Ranking nanobody variants against a Nonomuraea DUF3558 protein

The target was a DUF3558 domain-containing protein from Nonomuraea, possibly just one domain of it. The nanobody's site lay across several strands, a loop and the neighboring helices.

Target sequence: MRRLAPAILTLALAACGAGPPAVDAGGPTGGPTGAPPGPSPSPAPIGPSMSCGSVPVTITYVPEGLSRGPRFGRIKSLTRPLEVHGLSWRGAGEELRVGVVCGVHSAERFATLVTRSSLVAHHGKPALHWRTRGDVRNFMWLERPGTAVYVAATPGLARELAEIADGVTP

Starting nanobody: EVQLVESGGGLVQPGGSLTLSCAASGSTSGIEIMAWYRQAPGKKRELVAGITSGLIAFYMDSVKGRFTISRDNAKNSVYLQMNSLRAEDTAVYYCAARKLYDWDLDYWGQGTLVTVSS

Here is the predicted structure of the unmutated complex.
């Protein structure tokens, strides 16, 4: 459920209008040249959200040029079936996927969820990354017991992956 | 470039203890995780334990309760205290490190042999 409401997100796609605070809240439509070089005090968590039943995570950044695509409920790379709630975006032959993976309560169980993955970290939390067919970059971290966050991007979006992952806030 | 050097392997009797060390040198800024892997003869390399730069440690089931991983971020070093060793712990132990978002580059040590035998 988005802060701007789906209709407001629709208005954000037509952001040239003088609509109420939709995208960037009645804010500058021309970009932040007149604003401080830094962003406002942290992004408001007003984008789409997902949860494993309780505390949601929120997507605060999606690259320009993508439109909402289908939801997804499976990640084939996982070694066992787990509950997944995912959203996708597509554009110009590229795809971004962001989701939550539920039912993983410890770092030990998390670390073995994908057999051909590399163990890394995301802001000090255990994380995995791996590639799948078509050089799709997959990244997942254990946000908290019970909730892992998954991000995947086709090669043309790979350079955005770090910013996308940093924009998925609890 | 990061270099990892393991030490502390050797021969030990079942039930014994051993401490492995791994020191990272070179361009070590940004190492987010360090881990121990092992490879027994004829088997695939497997994760043993890992520890993040935030000092979150985790262990595979086969070693949990017997092994302790620790990390000294100032020295870029990781340690594996191995207690109650068993014959099935016999393997070459490898230290590994990875930097944040460095997708294509793992850093590995050369390995140190641990033999658990009567």
């Amino acid at each position: 459920m988005r802060r701007l409401a789906p209709a407001i997100l629709t208005l954000a796609l037509a952001a040239c209008g003088a609509g109420p605070p939709a995208v960037d809240a009645g804010g500058p439509t021309g970009g932040p040249t007149g604003a401080p070089p830094g962003p406002s005090p942290s992004p408001a968590p007003i984008g789409p959200s997902m949860s494993c039943g309780s505390v949601p995570v929120t997507i605060t950044y999606v690259p320009e040029g993508l439109s909402r695509g289908p939801r997804f409920g499976r990640i084939k790379s996982l070694t066992r079936p787990l509950e997944v709630h995912g959203l996708s975006w597509r554009g110009a032959g590229e795809e971004l996927r962001v989701g939550v993976v539920c039912g993983v309560h410890s770092a030990e169980r998390f670390a073995t969820l994908v057999t051909r993955s590399s163990l890394v970290a995301h802001h000090g939390k255990p994380a995995l990354h791996w590639r799948t067919r078509g050089d799709v970059r997959n990244f997942m971290w254990l946000e908290r017991p019970g909730t892992a966050v998954y991000v995947a991007a086709t090669p043309g979006l790979a350079r955005e992956l770090a910013e996308i992952a940093d924009g998925v806030t609890p | 470039e990061v270099q990892l050097v393991e030490s502390g392997g050797g021969l030990v009797q079942p039930g014994g203890s051993l401490t492995l060390s791994c020191a990272a040198s070179g361009s070590t800024s940004g190492i987010e995780i360090m881990a121990w892997y092992r490879q027994a003869p004829g088997k695939k390399r497997e994760l043993v334990a890992g520890i993040t730069s935030g000092l979150i440690a985790f262990y595979m089931d086969s070693v949990k309760g017997r092994f302790t991983i620790s990390r000294d971020n100032a020295k870029n070093s990781v340690y594996l205290q191995m207690n109650s060793l068993r014959a099935e712990d016999t393997a070459v132990y490898y230290c590994a490190a990875r930097k944040l978002y460095d997708w294509d580059l793992d850093y590995w040590g050369q390995g140190t042999l641990v033999t658990v035998s009567s």

Every structure here, and every gain, loss or tie, was a computational estimate rather than a measurement. Numbering runs sequentially along each chain, not by an antibody scheme.

At the start, the binder's I33, L47 and F58 gathered around target L119, while its CDR3 reached target H129, R131 and their neighbors. Each mutant was made from the current lead and compared with it, beginning with this design.

The first mutation was W to R at position 103, in CDR3, and it gave a far looser predicted binder. The tryptophan had rested against target H129, R137, N138 and L161, whereas the mutant could not be placed reliably. Arginine probably lacked the broad ring this patch suited, and it would have brought positive charge near target R137.

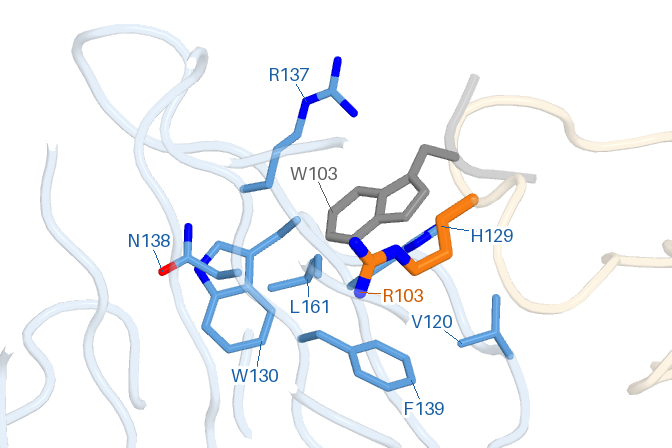
W to R at position 103, overlaid on the earlier pose near target H129, R137 and L161, with the old side chain gray, the new one orange and target residues blue. Here and below, any dashes link polar atoms that lie close in one sampled model; the description keeps to bonds found in a majority of the models.

Applied to the same binder, D to I at position 104 was predicted to be neutral. This CDR3 residue traded a salt bridge with target R131 for packing against target S118 and H129. The pose shifted, adding a backbone hydrogen bond from binder Y59 to target E108 and bringing binder W103 against target R131. The gains seemed to offset the lost charge pair, and the aspartate stayed.

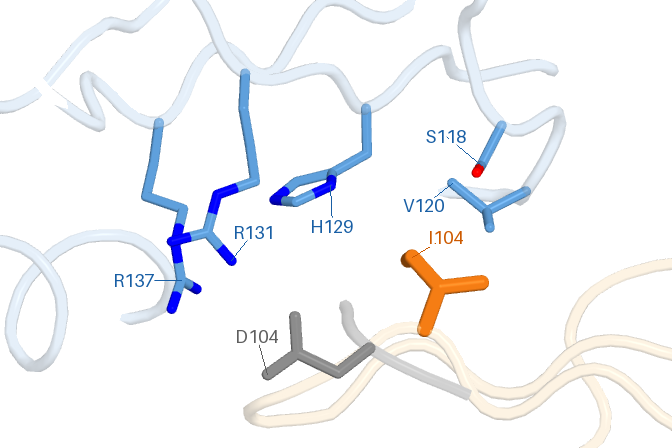
D to I at position 104, with target S118, H129 and R131.

With R to D at position 98, also in CDR3, the modelled interface became far weaker. The arginine had hydrogen bonded to target S118 and H129 and lain against both, as well as target V120. No dependable pose emerged with aspartate, which was presumably too short for those contacts and could not donate the same hydrogen bonds.

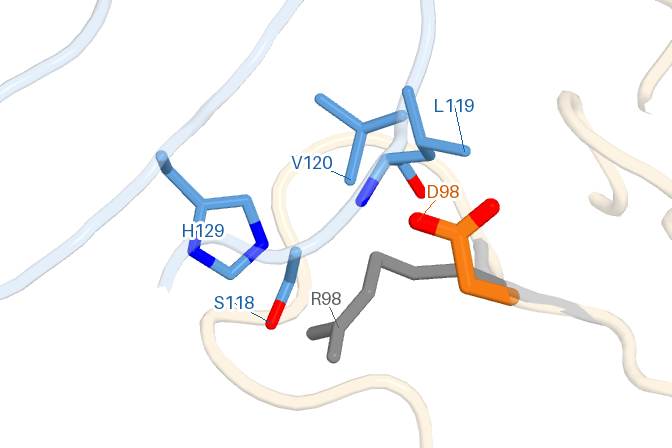
R to D at position 98, with target S118, V120 and H129.

When it came to G to A at position 54, in CDR2, predicted binding stayed about where it was. The glycine had only grazed target G124, and alanine made no lasting contact. The extra methyl group apparently had nothing to engage, and it was not kept.

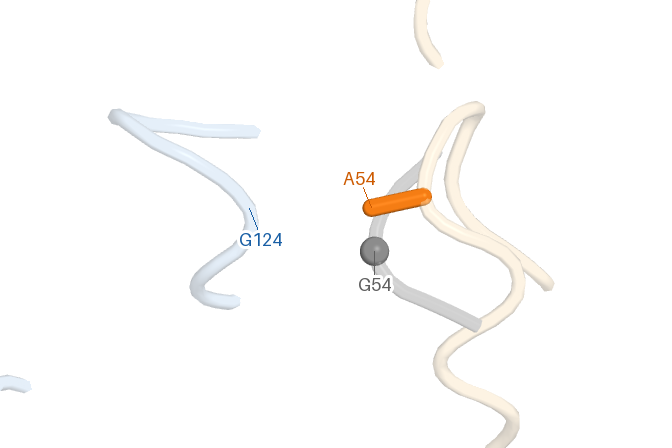
G to A at position 54, with target G124.

Next came F to R at position 58, in CDR2, and the result was expected to bind far more loosely. The phenyl ring had sat against target A107, L119 and P126, and the mutant found no convincing pose. Those side chains are nonpolar, so they probably offered little compensation for burying a charge.

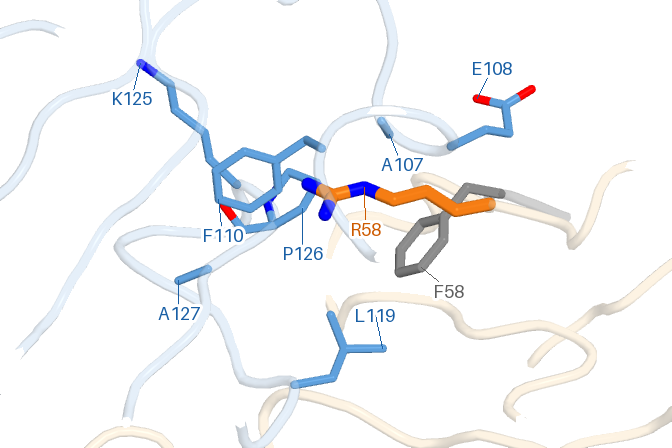
F to R at position 58, overlaid on the earlier pose near target A107, L119 and P126.

Changing R to M at position 98 was predicted to be highly detrimental. The arginine's contacts with target S118, V120 and H129 gave way to an uncertain placement. Methionine keeps much of the length but has no polar tip, which suggested that reach alone was insufficient and that hydrogen bonding mattered in this background.

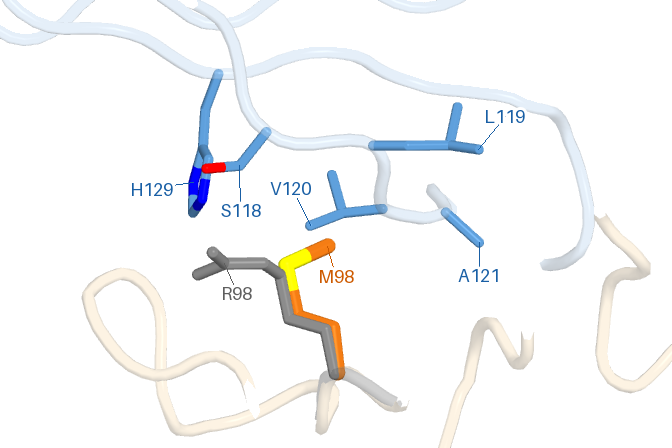
R to M at position 98, overlaid on the earlier pose near target S118, V120 and H129.

Under S to D at position 53, in CDR2, the computed interface became stronger. Serine had hardly reached target G124, whereas aspartate hydrogen bonded to its backbone. A carboxylate is a good acceptor for a backbone amide, so this may have helped seat CDR2 on the target's loop. This mutant became the current lead.

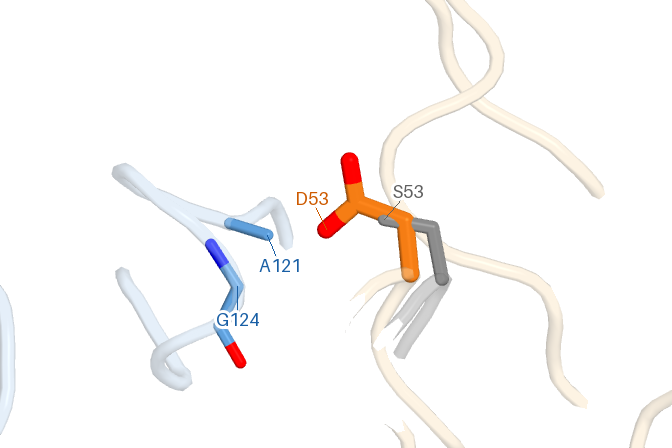
S to D at position 53, with target A121 and G124.

As for I to V at position 56, also in CDR2, predicted binding was essentially unchanged. Isoleucine had touched target K125 and P126, and the shorter valine kept only P126. The lysine contact therefore seemed to be worth little, though the current lead retained isoleucine.

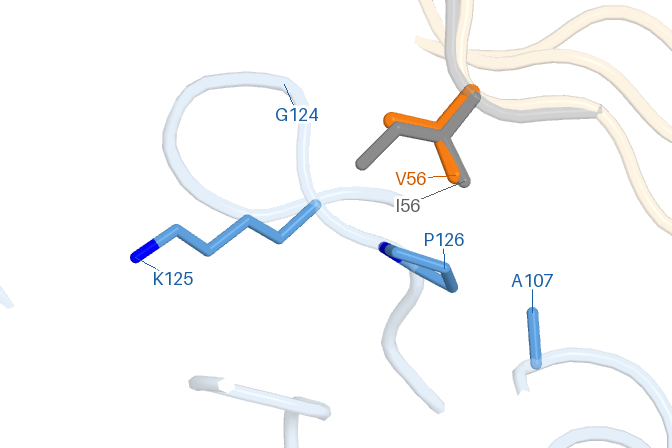
I to V at position 56, with target K125 and P126.

The next mutant carried Y to S at position 59, in CDR2, and was a far tighter binder in the prediction. Both side chains merely brushed target E108, so their own contacts did not explain the gain. Nearby, binder M60 moved from target T112 to E108, and binder D61 came close to that same glutamate, a normally unfavorable pairing of like charges. Removing the bulky ring may have let this stretch settle differently. The serine was carried forward alongside D53.

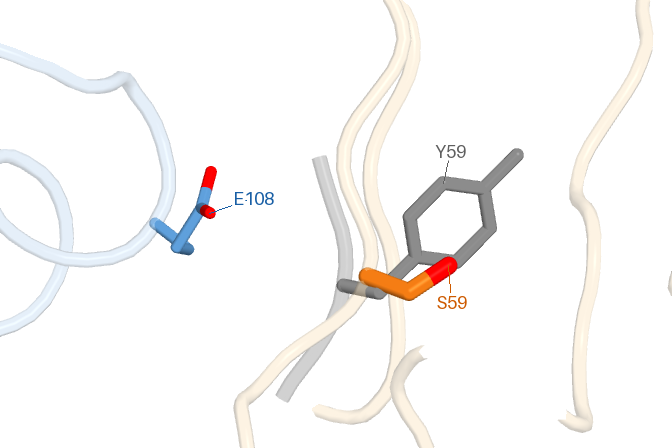
Y to S at position 59, with target E108.

In this new lead, R to Q at position 98 was predicted to be neutral. By then the arginine had no hydrogen bonds to the target and simply lay against S118 and V120, of which glutamine kept V120. Binder W103 picked up target F139 and released W130, while binder L100 lost target F139. Glutamine may have been tolerated because it is fairly long and polar, or because the position mattered less than when aspartate and methionine were tried. Arginine was retained.

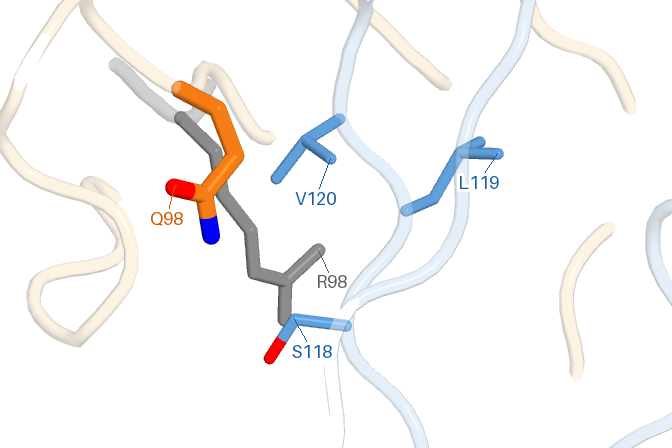
R to Q at position 98, with target S118, L119 and V120.

With F to D at position 58, the modelled interface became far weaker. In the current lead the ring covered target A107, E108, A111 and L119, and without it no reliable pose was found. Aspartate likely left the nonpolar surface uncovered while also repelling target E108.

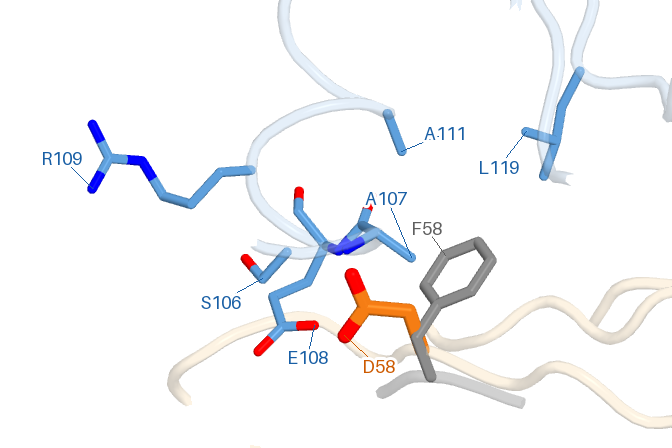
F to D at position 58, overlaid on the earlier pose near target A107, E108, A111 and L119.

When it came to I to H at position 33, in CDR1, predicted binding got much worse. Histidine still met target L119 and V120, just as isoleucine had. Elsewhere, binder M60 slipped from target E108 back to T112, and binder R98 regained a hydrogen bond to target S118. The contacts alone did not account for so large a drop, but a flat, polar ring may have fitted that aliphatic surface poorly.

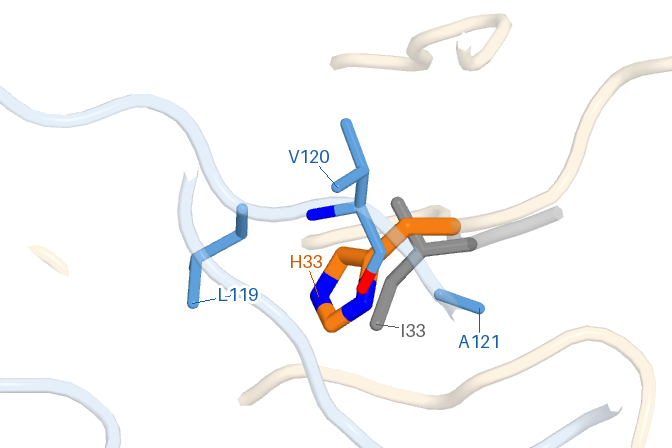
I to H at position 33, with target L119, V120 and A121.

Then came E to S at position 32, next door in CDR1, which gave a tighter predicted binder. Glutamate had leaned on target A121, and serine kept that contact while adding a hydrogen bond to the alanine's backbone. A small hydroxyl plausibly suited this close approach better than a long, charged side chain. The mutation joined D53 and S59 in the current lead.

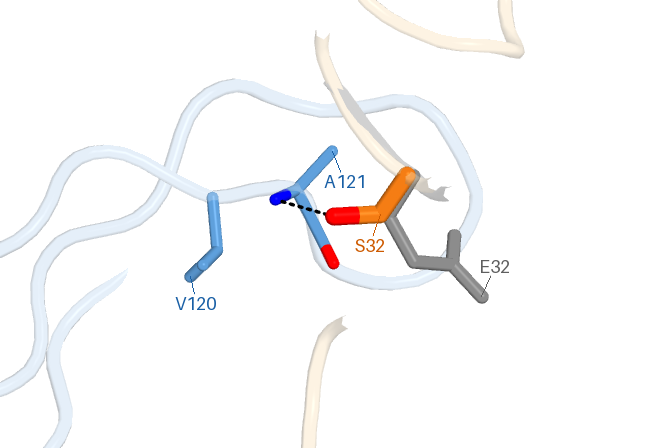
E to S at position 32, with target V120 and A121.

Applied to that lead, D to W at position 104 was predicted to be detrimental. The salt bridge with target R131 was replaced by packing against target H129, R131 and R137, and the pose moved. Binder R98 gained a hydrogen bond to the backbone of target L119, while binder W103 gained a backbone hydrogen bond to target H129 and contact with F139. However, binder S32 lost its packing against target A121, and binder L100 came off target V120 and F139. Since isoleucine had earlier given up the salt bridge at no net cost, displacement by the larger ring seemed the likelier problem.

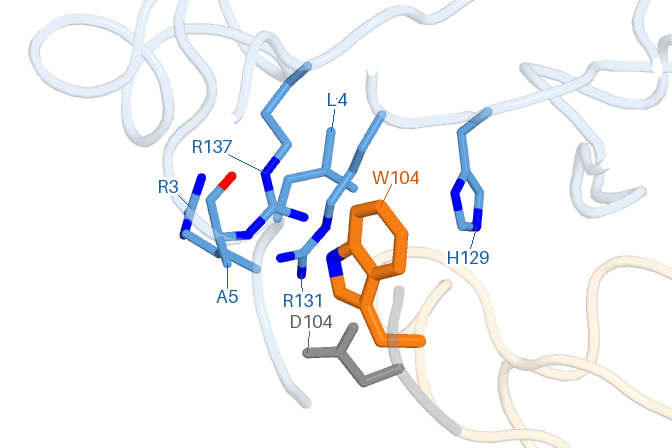
D to W at position 104, with target H129, R131 and R137.

Under F to N at position 58, the computed interface became far weaker. The ring's contacts with target A107, E108, A111 and L119 again gave way to an unreliable pose. Asparagine is uncharged, so charge could not explain all the results here. Loss of the large hydrophobic ring was the more likely common cause.

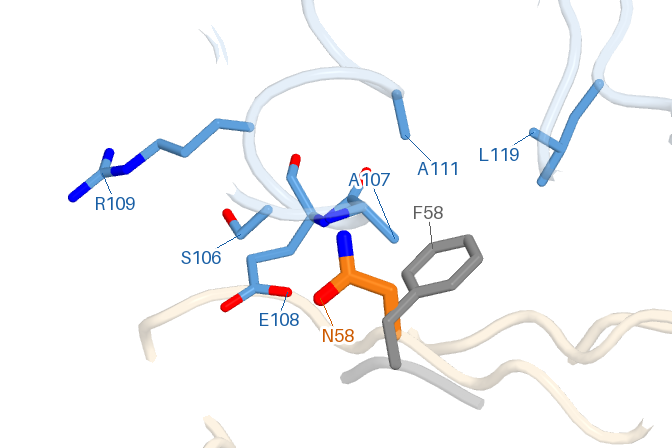
F to N at position 58, overlaid on the earlier pose near target A107, E108, A111 and L119.

The best design overall combined E to S at position 32, S to D at position 53 and Y to S at position 59. It was predicted to bind far better than the start, with a confidently modelled interface.

Final nanobody: EVQLVESGGGLVQPGGSLTLSCAASGSTSGISIMAWYRQAPGKKRELVAGITDGLIAFSMDSVKGRFTISRDNAKNSVYLQMNSLRAEDTAVYYCAARKLYDWDLDYWGQGTLVTVSS

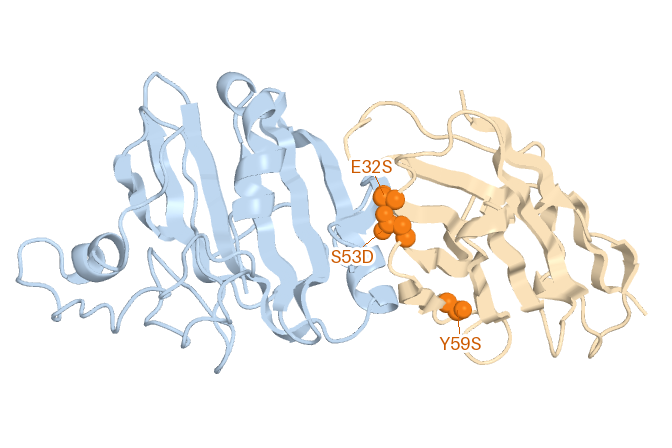
The whole final complex, with the target pale blue, the binder pale orange and the side chains that differ from the start as orange spheres.

Taken together, the predictions favored a binder anchored by hydrophobic side chains: an aliphatic I33 on target L119 and V120, an aromatic F58 between target L119 and the helix bearing A107 and A111, and a broad W103 against target H129, R137 and L161. Around those, they favored short polar residues at binder positions 32 and 53, near the target backbone at A121 and G124, although the D53 hydrogen bond was not among the final contacts. They also preferred serine to tyrosine at binder position 59, for reasons that remained unclear.

Binder position 98 accepted arginine or, in a later background, glutamine, and position 104 accepted aspartate or isoleucine. Small changes at binder positions 54 and 56 made little difference. The binder changes to avoid, by these predictions, were aspartate or methionine at 98, tryptophan at 104, and polar or charged replacements for the anchors at 33, 58 and 103.